# Reading the interface between a nanobody and a peptidoglycan endopeptidase

The target, a peptidoglycan endopeptidase from Pseudomonadaceae: MIDRAMNALGTPYRWGGSSPRHGFDCSGLVQYAFKTQDDLELPRTSRALSRVDAPSVKRSELQPGDLLFFRIRSRSVDHVAIYIGEGRFIHAPRRGTTVRIDRLNDAYWQRHFQLAKRVVSEA

The starting binder, a 117-residue nanobody (VHH): QWQLVESGGGLVQAGGSLRLSCTASGFPLPISFMGWYRQTAGNEREWVAFIFDTGFIFYADSVKGRFTISRDNAKNTVYLQMNSLKPEDTAVYYCAAEEEGEPTLSWGQGTPVTVSS

The predicted pose of the binder on its target:
């Protein structure tokens, strides 16, 4: 899944998008990256993803592939990203941007971070 | 008027080695990371390796253990040491760089690598 996410770097944001040709929204990137995981069916929205029956992960125990959930403009989860290691994550942030890498320790992202989940073991 | 200048591509026998380099110049903002993509005719670009200004490194699964990326931050230069080359590594290798705060990658012109069997 990390290879697929990294191949998406630079792709334009598109609300409702889940492919390199059409662009990605935040959860659409997750769908695309995890599409090759057999027997794993992930919900399409960031809110639904935050509620999947999967282990919550402490920030100190993050591993590449863990999902990070944020609350940007809502009182509930409205954004999801893929952790890639060393405090960094890849995501499709918002309209007018592209898939990019940001840092969890940046004040903005740290302030909005809510929880992390591990939906698949790295193979 | 920024530039990404690649060098080091060429023809090599399977099992051989090549070393690519890419120098970034003229960027108005600091470079947060640099790295390499590759592309064969008729296919989408595939990422290869990235290195961040802090020294953190990512490799694609297909090159782990065979390729090593390194960076000279003083020169904004990235190197890709490619060992144990396979015919499947044949591609045009593109240098990529991201300026801090910019939403898109900058790309070089590419350097062709051919690995013959």
């Amino acid at each position: 899944m990390i290879d697929r996410a990294m191949n998406a770097l630079g792709t334009p944001y598109r609300w409702g998008g889940s492919s390199p040709r059409h662009g990605f929204d935040c959860s659409g990137l997750v769908q695309y990256a995890f599409k090759t995981q057999d027997d794993l069916e992930l919900p399409r929205t960031s809110r639904a993803l935050s509620r999947v029956d999967a282990p919550s992960v402490k920030r100190s125990e993050l591993q590449p592939g863990d999902l990070l959930f944020f609350r940007i403009r809502s009182r509930s989860v409205d954004h999801v990203a893929i952790y890639i290691g060393e405090g960094r994550f890849i995501h499709a942030p918002r309209r007018g941007t592209t898939v990019r890498i940001d840092r969890l320790n940046d004040a903005y992202w740290q302030r909005h971070f809510q929880l992390a989940k591990r939906v698949v073991s790295e193979a | 008027q920024w530039q990404l200048v690649e060098s080091g591509g060429g023809l090599v026998q399977a099992g051989g080695s090549l070393r690519l380099s890419c120098t970034a110049s003229g960027f108005p903002l600091p470079i947060s990371f640099m790295g390499w993509y590759r592309q064969t005719a008729g296919n989408e670009r595939e990422w290869v390796a990235f290195i961040f200004d802090t020294g953190f490194i990512f490799y694609a699964d297909s090159v782990k253990g065979r390729f090593t990326i390194s960076r000279d931050n003083a020169k904004n230069t990235v190197y890709l040491q490619m060992n144990s080359l396979k015919p499947e590594d044949t591609a045009v290798y593109y240098c990529a760089a991201e300026e801090e705060g910019e939403p898109t990658l900058s790309w070089g012109q590419g350097t062709p690598v051919t690995v013959s069997s």

The site on the target combines helix residues (I2, D3, M6, N7), strand residues (I84, G85, R88, R100, I101) and loop residues (L9, G10, P20, E86, T98, V99), mixing hydrophobic and charged side chains. The binder meets it with framework residues Y37, W47 and D61 and its three variable loops, CDR1 to CDR3. Numbering runs sequentially along each chain and follows no antibody scheme.

All structures and effects on binding here are a model's predictions, not measurements.

## 1. Position 105

The model says that L to D at position 105 weakens the interface with the target. In the starting design, this CDR3 leucine rests against target L9. The mutant cannot be placed reliably, so its contacts are unknown, but a charged aspartate is plausibly a poor partner for a hydrophobic side chain. The start remains the running best.

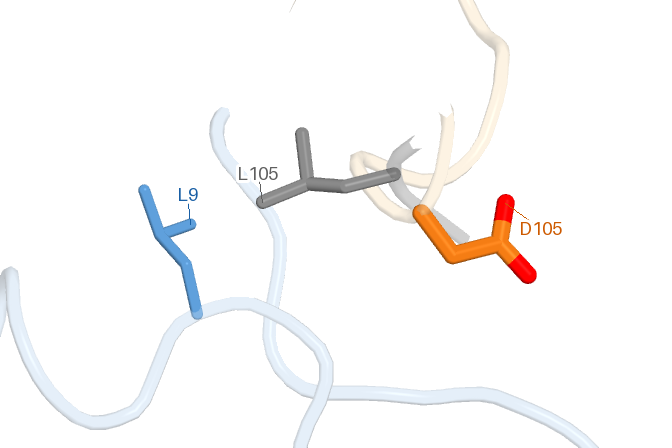
L to D at binder position 105, with the old side chain in gray, the new one in orange and target L9 in blue. Here and below, any dashes link polar atoms that lie close in one sampled model; the description keeps to bonds found in a majority of the models.

## 2. Positions 50 and 56

With F to N at position 50 and F to L at position 56, predicted binding goes down. In CDR2, F50 covers target M6 and L9, while F56 lies against target G85 and E86. No dependable arrangement emerges for the mutant. Asparagine is polar and leucine lacks a flat ring, so either mutation could cost hydrophobic packing.

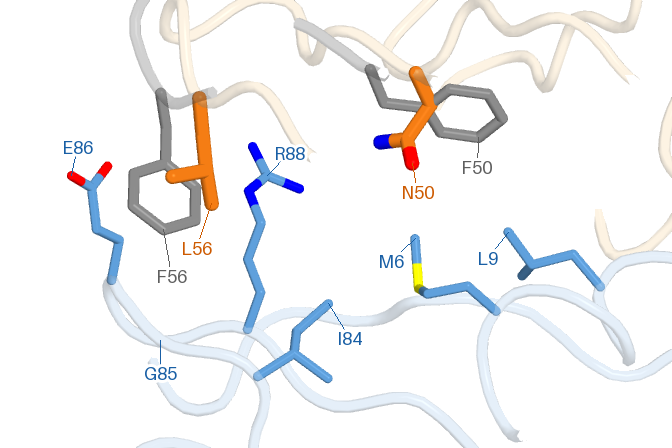
F to N at position 50 and F to L at position 56, with target M6, L9, G85 and E86.

## 3. Positions 52, 53 and 103

Assuming the binder acquires F to V at position 52, D to Y at position 53 and P to N at position 103, the complex is expected to be less stable. Beforehand, binder F52 touches target R88 and I101, D53 forms a salt bridge with target R103, and P103 has a backbone hydrogen bond to target T98. The mutant's placement is uncertain, and the three effects cannot be separated.

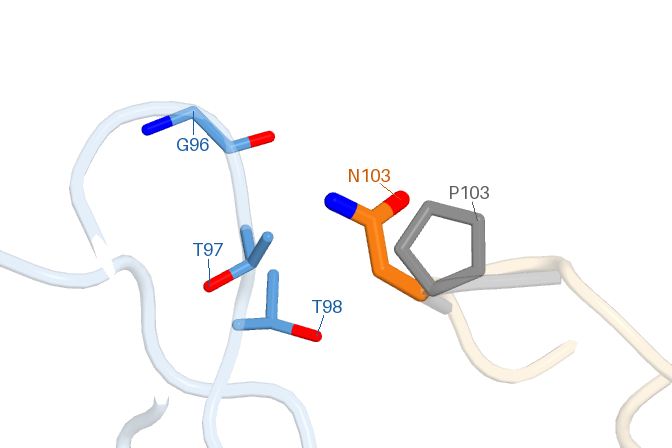
P to N at position 103, overlaid on the earlier design's pose, with target G96, T97 and T98.

## 4. Position 105

With L to Y at position 105 in place, modelled binding is about the same as for the running best. Tyrosine contacts target L9 as leucine does, although binder F33 loses touch with that residue. Set beside mutant 1, this suggests that position 105 needs nonpolar surface more than a particular shape. The mutation is not kept.

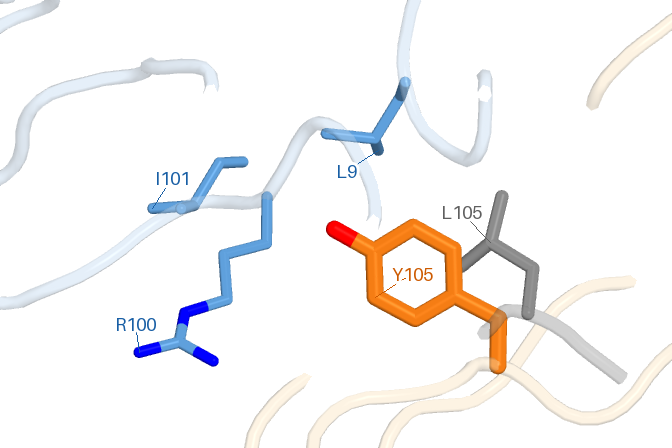
L to Y at position 105, with target L9, R100 and I101.

## 5. Positions 32 and 56

Predicted binding after S to D at position 32 and F to W at position 56 is better than that of the running best. In CDR1, S32 has no lasting contact, whereas D32 forms a salt bridge with target R88. Binder W56 stays on target G85 and E86, and its larger ring also reaches I84 and R88.

Elsewhere, binder F58 gains contact with target I2, and binder D61 loses its backbone hydrogen bond to target D3. Charge pairing, broader packing or both could explain the gain. This mutant becomes the running best.

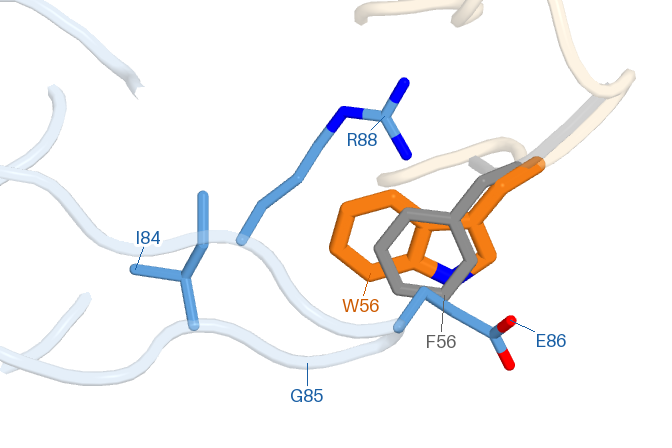
F to W at position 56, with target I84, G85, E86 and R88.

## 6. Positions 50 and 53

The model says that F to W at position 50 with D to N at position 53 greatly weakens the interface. In the running best, F50 sits on target M6 and L9, and D53 now pairs with target R88. The mutant has no trustworthy binding geometry. Tryptophan may be too bulky here, and neutral asparagine cannot form a salt bridge, but neither mutation is tested alone.

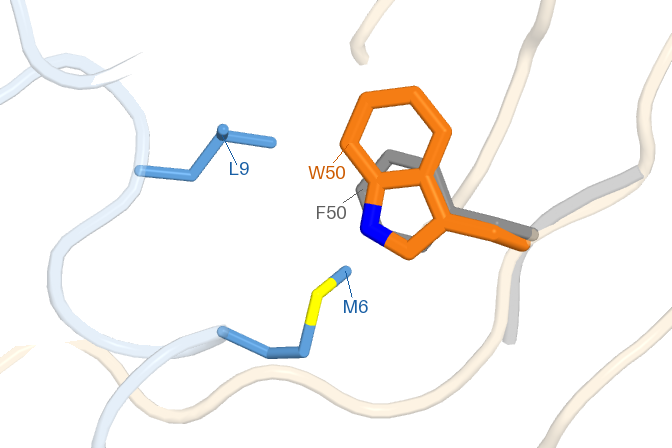
F to W at position 50, with target M6 and L9.

## 7. Positions 56 and 98

With W to R at position 56 and E to Q at position 98, computed binding goes down. Of the target patch that W56 covers, R56 touches only E86. In CDR3, E98 lies against target R100 and forms a salt bridge with it, while Q98 instead hydrogen-bonds to the backbone of target I101.

Binder D61 regains its bond to target D3, and binder F58 leaves target I2. The lost packing and charge pair probably outweigh the added hydrogen bonds.

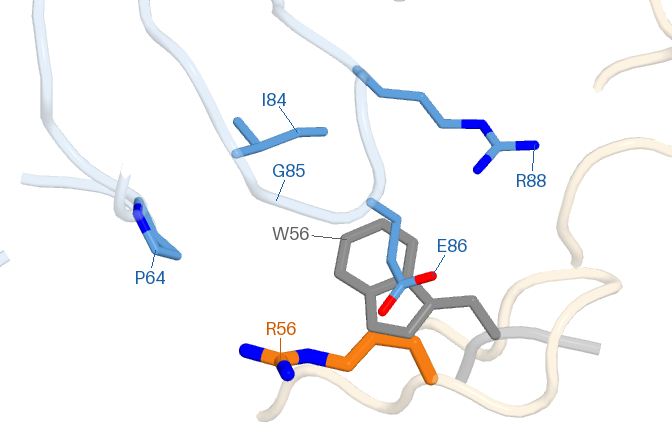
W to R at position 56, with target P64, I84, G85, E86 and R88.

## 8. Positions 52 and 58

Assuming the binder acquires F to Y at position 52 and F to Q at position 58, the complex is predicted to be far less stable. The original rings meet target R88 and I101 (F52) and target I2, M6 and I84 (F58). The mutant's contacts cannot be read with confidence. Both mutations add polar groups, which may be costly to bury without hydrogen-bonding partners.

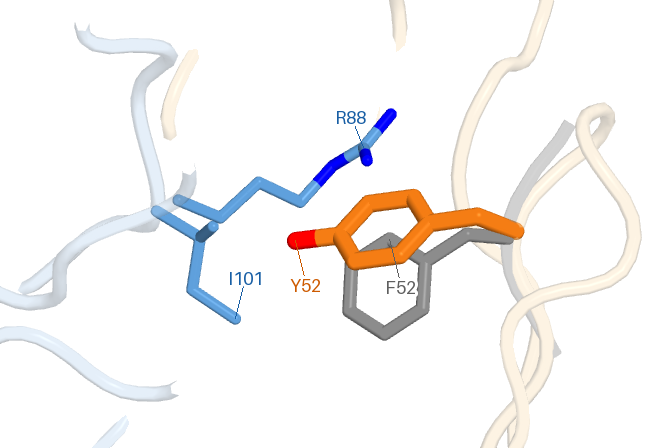
F to Y at position 52, overlaid on the earlier design's pose, with target R88 and I101.

## 9. Positions 100 and 104

With E to S at position 100 and T to G at position 104 in place, predicted binding is stronger than for the running best. Binder E100 forms a salt bridge with target R103, while S100 has no steady partner. Binder T104 rests on target T98, while G104 only grazes target T98 and R100.

These contacts do not explain the gain, though smaller residues might let CDR3 settle with less strain. Both mutations are carried forward.

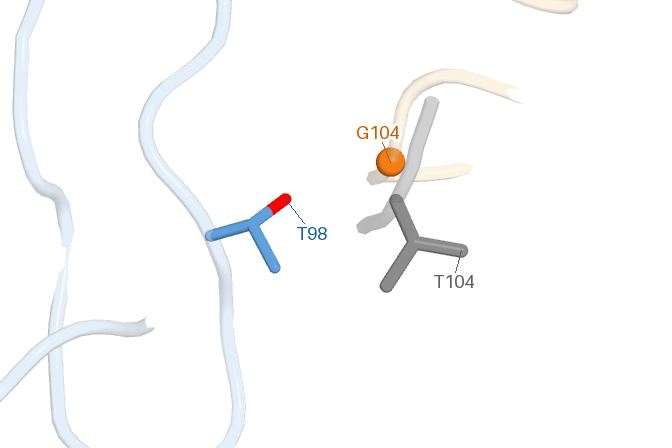
T to G at position 104, with target T98.

## 10. Positions 33, 98 and 102

Modelled binding after F to A at position 33, E to Q at position 98 and E to G at position 102 is on par with that of the running best. Binder A33 gives up the ring's contact with target L9 and I101. Q98 leaves target R100 to touch target I101 and hydrogen-bond to its backbone, perhaps compensating. G102 retains a backbone hydrogen bond to target R100, which needs no side chain.

Binder D32 loses its salt bridge with target R88, and target D3 trades a hydrogen bond with binder W47 for one with the backbone of binder D61. The running best is unchanged.

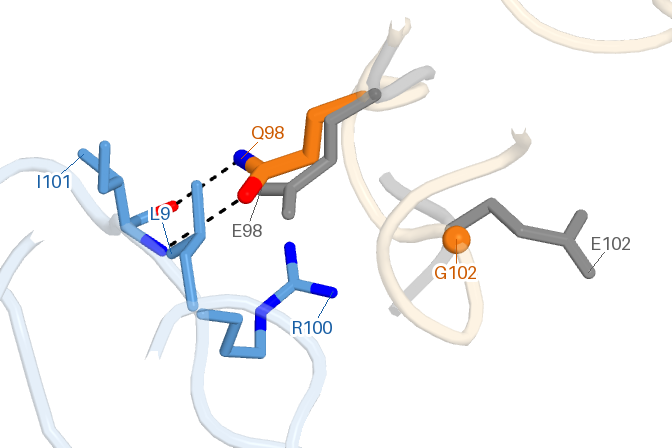
E to Q at position 98 and E to G at position 102, with target L9, R100 and I101.

## 11. Position 52

The model says that F to M at position 52 sharply weakens the interface. This mutation comes alone, so the loss belongs to it. F52 lies against target R88 and I101, whereas the mutant finds no convincing fit. Methionine is also hydrophobic, which suggests that shape matters: a rigid, flat ring can lie along an arginine in a way that a flexible chain may not match.

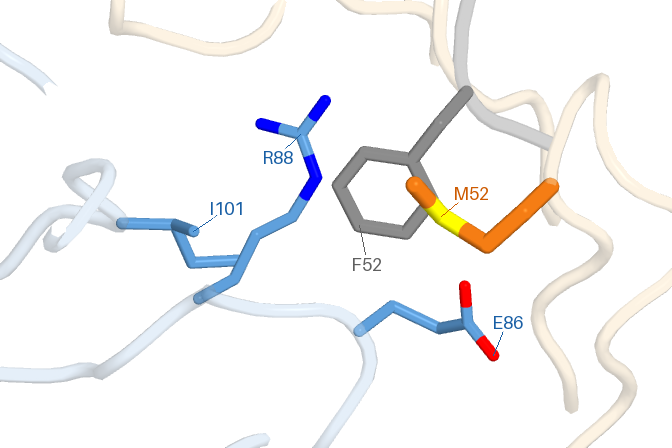
F to M at position 52, with target E86, R88 and I101.

## 12. Positions 52 and 54

With F to W at position 52 and T to S at position 54, expected binding goes down. Binder W52 still meets target R88 and I101, and S54, like T54, only brushes R88. The losses are elsewhere: binder F33 leaves target I101, binder D53 loses its salt bridge with target R88, and binder E98 stops packing against target R100. The larger ring may disturb its neighbours, although the serine could contribute.

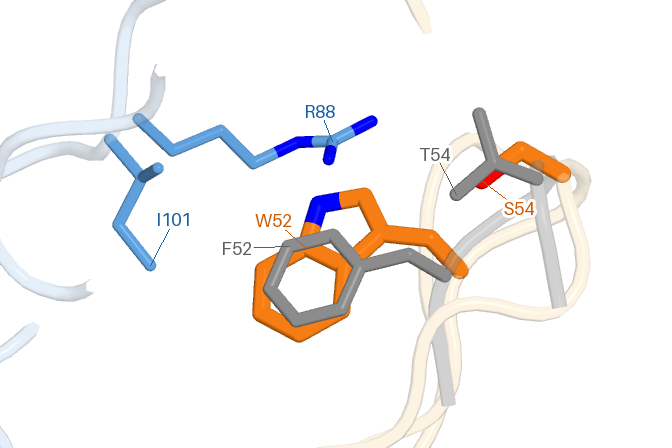
F to W at position 52 and T to S at position 54, with target R88 and I101.

## 13. Positions 56, 98 and 102

Assuming the binder acquires W to R at position 56, E to Q at position 98 and E to G at position 102, the modelled complex is less stable. R56 forms a salt bridge with target E86 but gives up target I84, G85 and R88. Binder F58 also turns to E86, leaving target I2, M6 and I84. Q98 still touches target R100 but swaps its salt bridge for a hydrogen bond to the backbone of target I101, while G102 keeps its backbone bond.

Mutant 10 tolerates the same CDR3 mutations, so suspicion falls on R56, whose charge pair seems a poor exchange for broad packing.

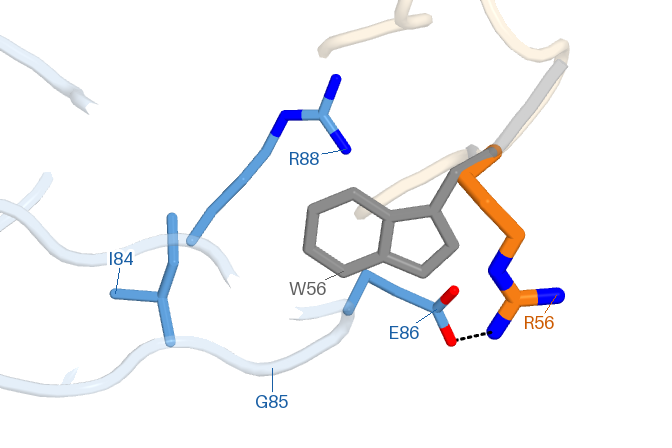
W to R at position 56, with target I84, G85, E86 and R88.

## 14. Positions 32, 52 and 56

With D to I at position 32, F to I at position 52 and W to F at position 56 in place, computed binding is much weaker than for the running best. Each replaced residue engages target R88, D32 by charge and the rings by packing. The new geometry is too uncertain to interpret. The result fits a need for the ring at position 52 without isolating it.

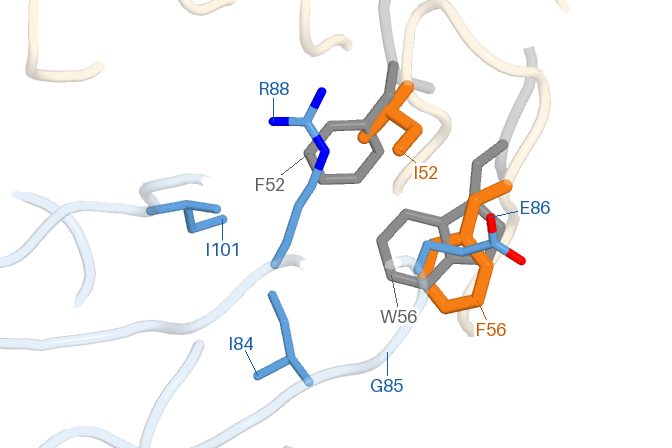
F to I at position 52 and W to F at position 56, with target I84, G85, E86, R88 and I101.

## 15. Position 58

Predicted binding after F to M at position 58 is better than that of the running best. This CDR2 residue stays on target M6 and I84 and lets go of target I2, so the contacts alone do not account for the improvement. Flexible methionine may fit this hydrophobic surface more comfortably. The mutation is kept, in contrast to the same exchange at position 52.

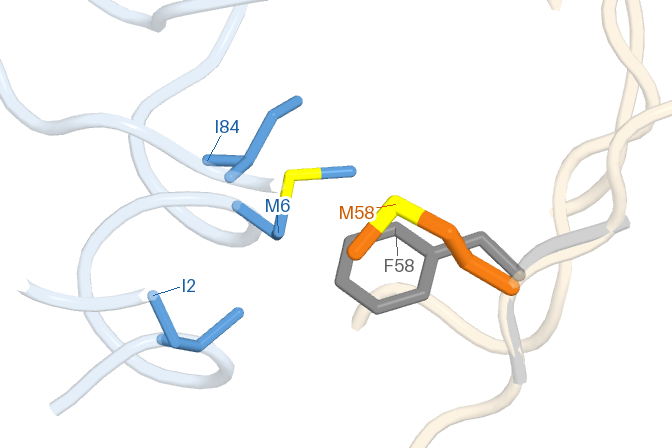
F to M at position 58, with target I2, M6 and I84.

## 16. Positions 52, 53 and 54

The model says that F to E at position 52, D to W at position 53 and T to Y at position 54 together greatly weaken the interface. E52 forms salt bridges with target R88 and R103 but loses target I101. W53 and Y54 make no steady contact, whereas D53 pairs with target R88 and T54 grazes it.

The binder shifts, bringing its F50 onto target I101 as its F33 leaves. Binder D32 loses its salt bridge with target R88, and binder W47 its hydrogen bond to target D3. The new charge pairs apparently cannot offset this disruption.

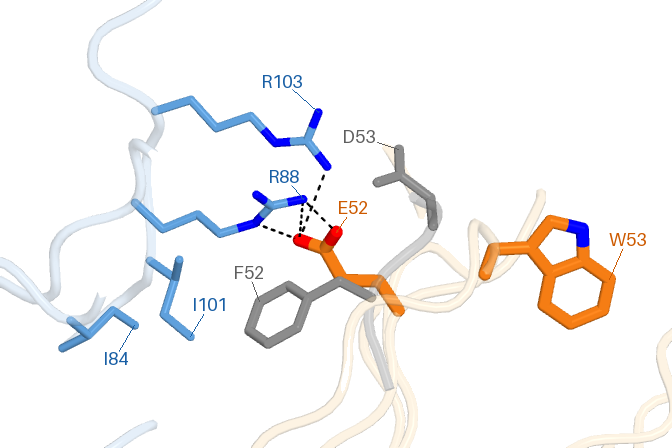
F to E at position 52 and D to W at position 53, with target I84, R88, I101 and R103.

## 17. Positions 32, 50 and 102

With D to S at position 32, F to I at position 50 and E to G at position 102, predicted binding goes up. Restoring S32 removes a salt bridge with target R88. I50 keeps target M6 but releases L9, which binder Y37 now touches. Where E102 only skims target R100, G102 makes a backbone hydrogen bond to it, and binder E99 gains one too.

Repacking around target L9 or a better seated CDR3 could be responsible. All three mutations are kept.

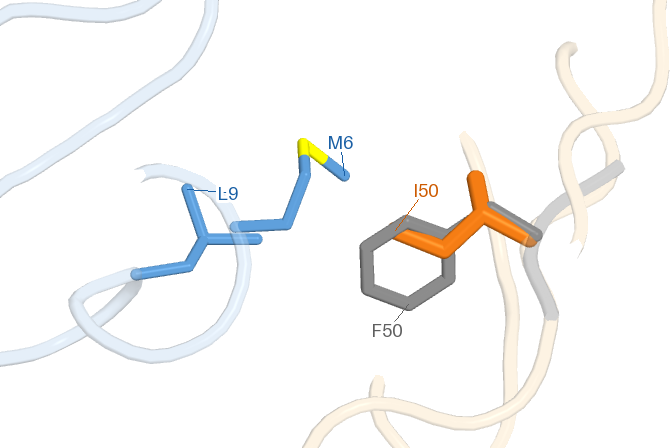
F to I at position 50, with target M6 and L9.

## What this target wants from a binder

Mutant 17 is the overall best, with a confidently modelled interface and far better predicted binding than the start. It differs from the start by carrying I50, W56, M58, S100, G102 and G104.

Its sequence: QWQLVESGGGLVQAGGSLRLSCTASGFPLPISFMGWYRQTAGNEREWVAIIFDTGWIMYADSVKGRFTISRDNAKNTVYLQMNSLKPEDTAVYYCAAEESGGPGLSWGQGTPVTVSS

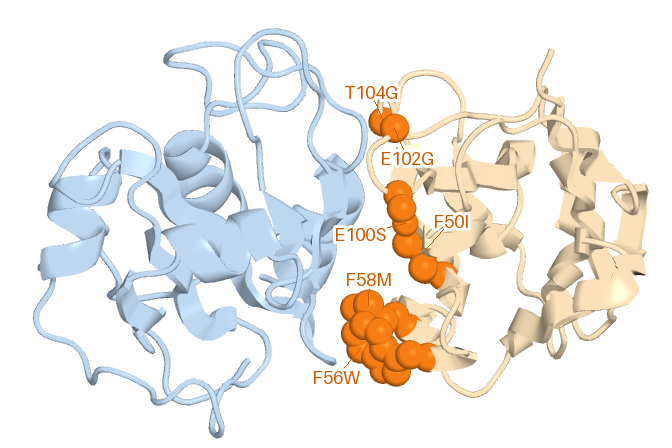
The final complex, with the target in pale blue, the binder in pale orange and side chains that differ from the start as orange spheres.

The predictions favor a hydrophobic CDR2 with a suitable shape at each position. The clearest preference is for F52 against target R88 and I101, since every mutant replacing it fares worse. They also favor flexible M58 on target M6 and I84 and, judging from combined mutations, broad W56 across target I84, G85, E86 and R88 and medium-sized I50 on target M6.

Around this core, the best model has framework Y37 and W47 hydrogen-bonded to the target helix, nonpolar L105 on target L9, and acidic D53 and E98 paired with target R88 and R100. Small residues at binder positions 100, 102 and 104 accompany predicted gains, with the CDR3 backbone bonding to target R100. Salt bridges from binder positions 32 and 100 appear dispensable.

The predictions argue against replacing F52 or placing aspartate at position 105. More tentatively, they disfavor polar residues at positions 50 and 58, tryptophan at position 50, and arginine at position 56. Here, salt bridges gained at the expense of hydrophobic packing go with weaker predicted binding.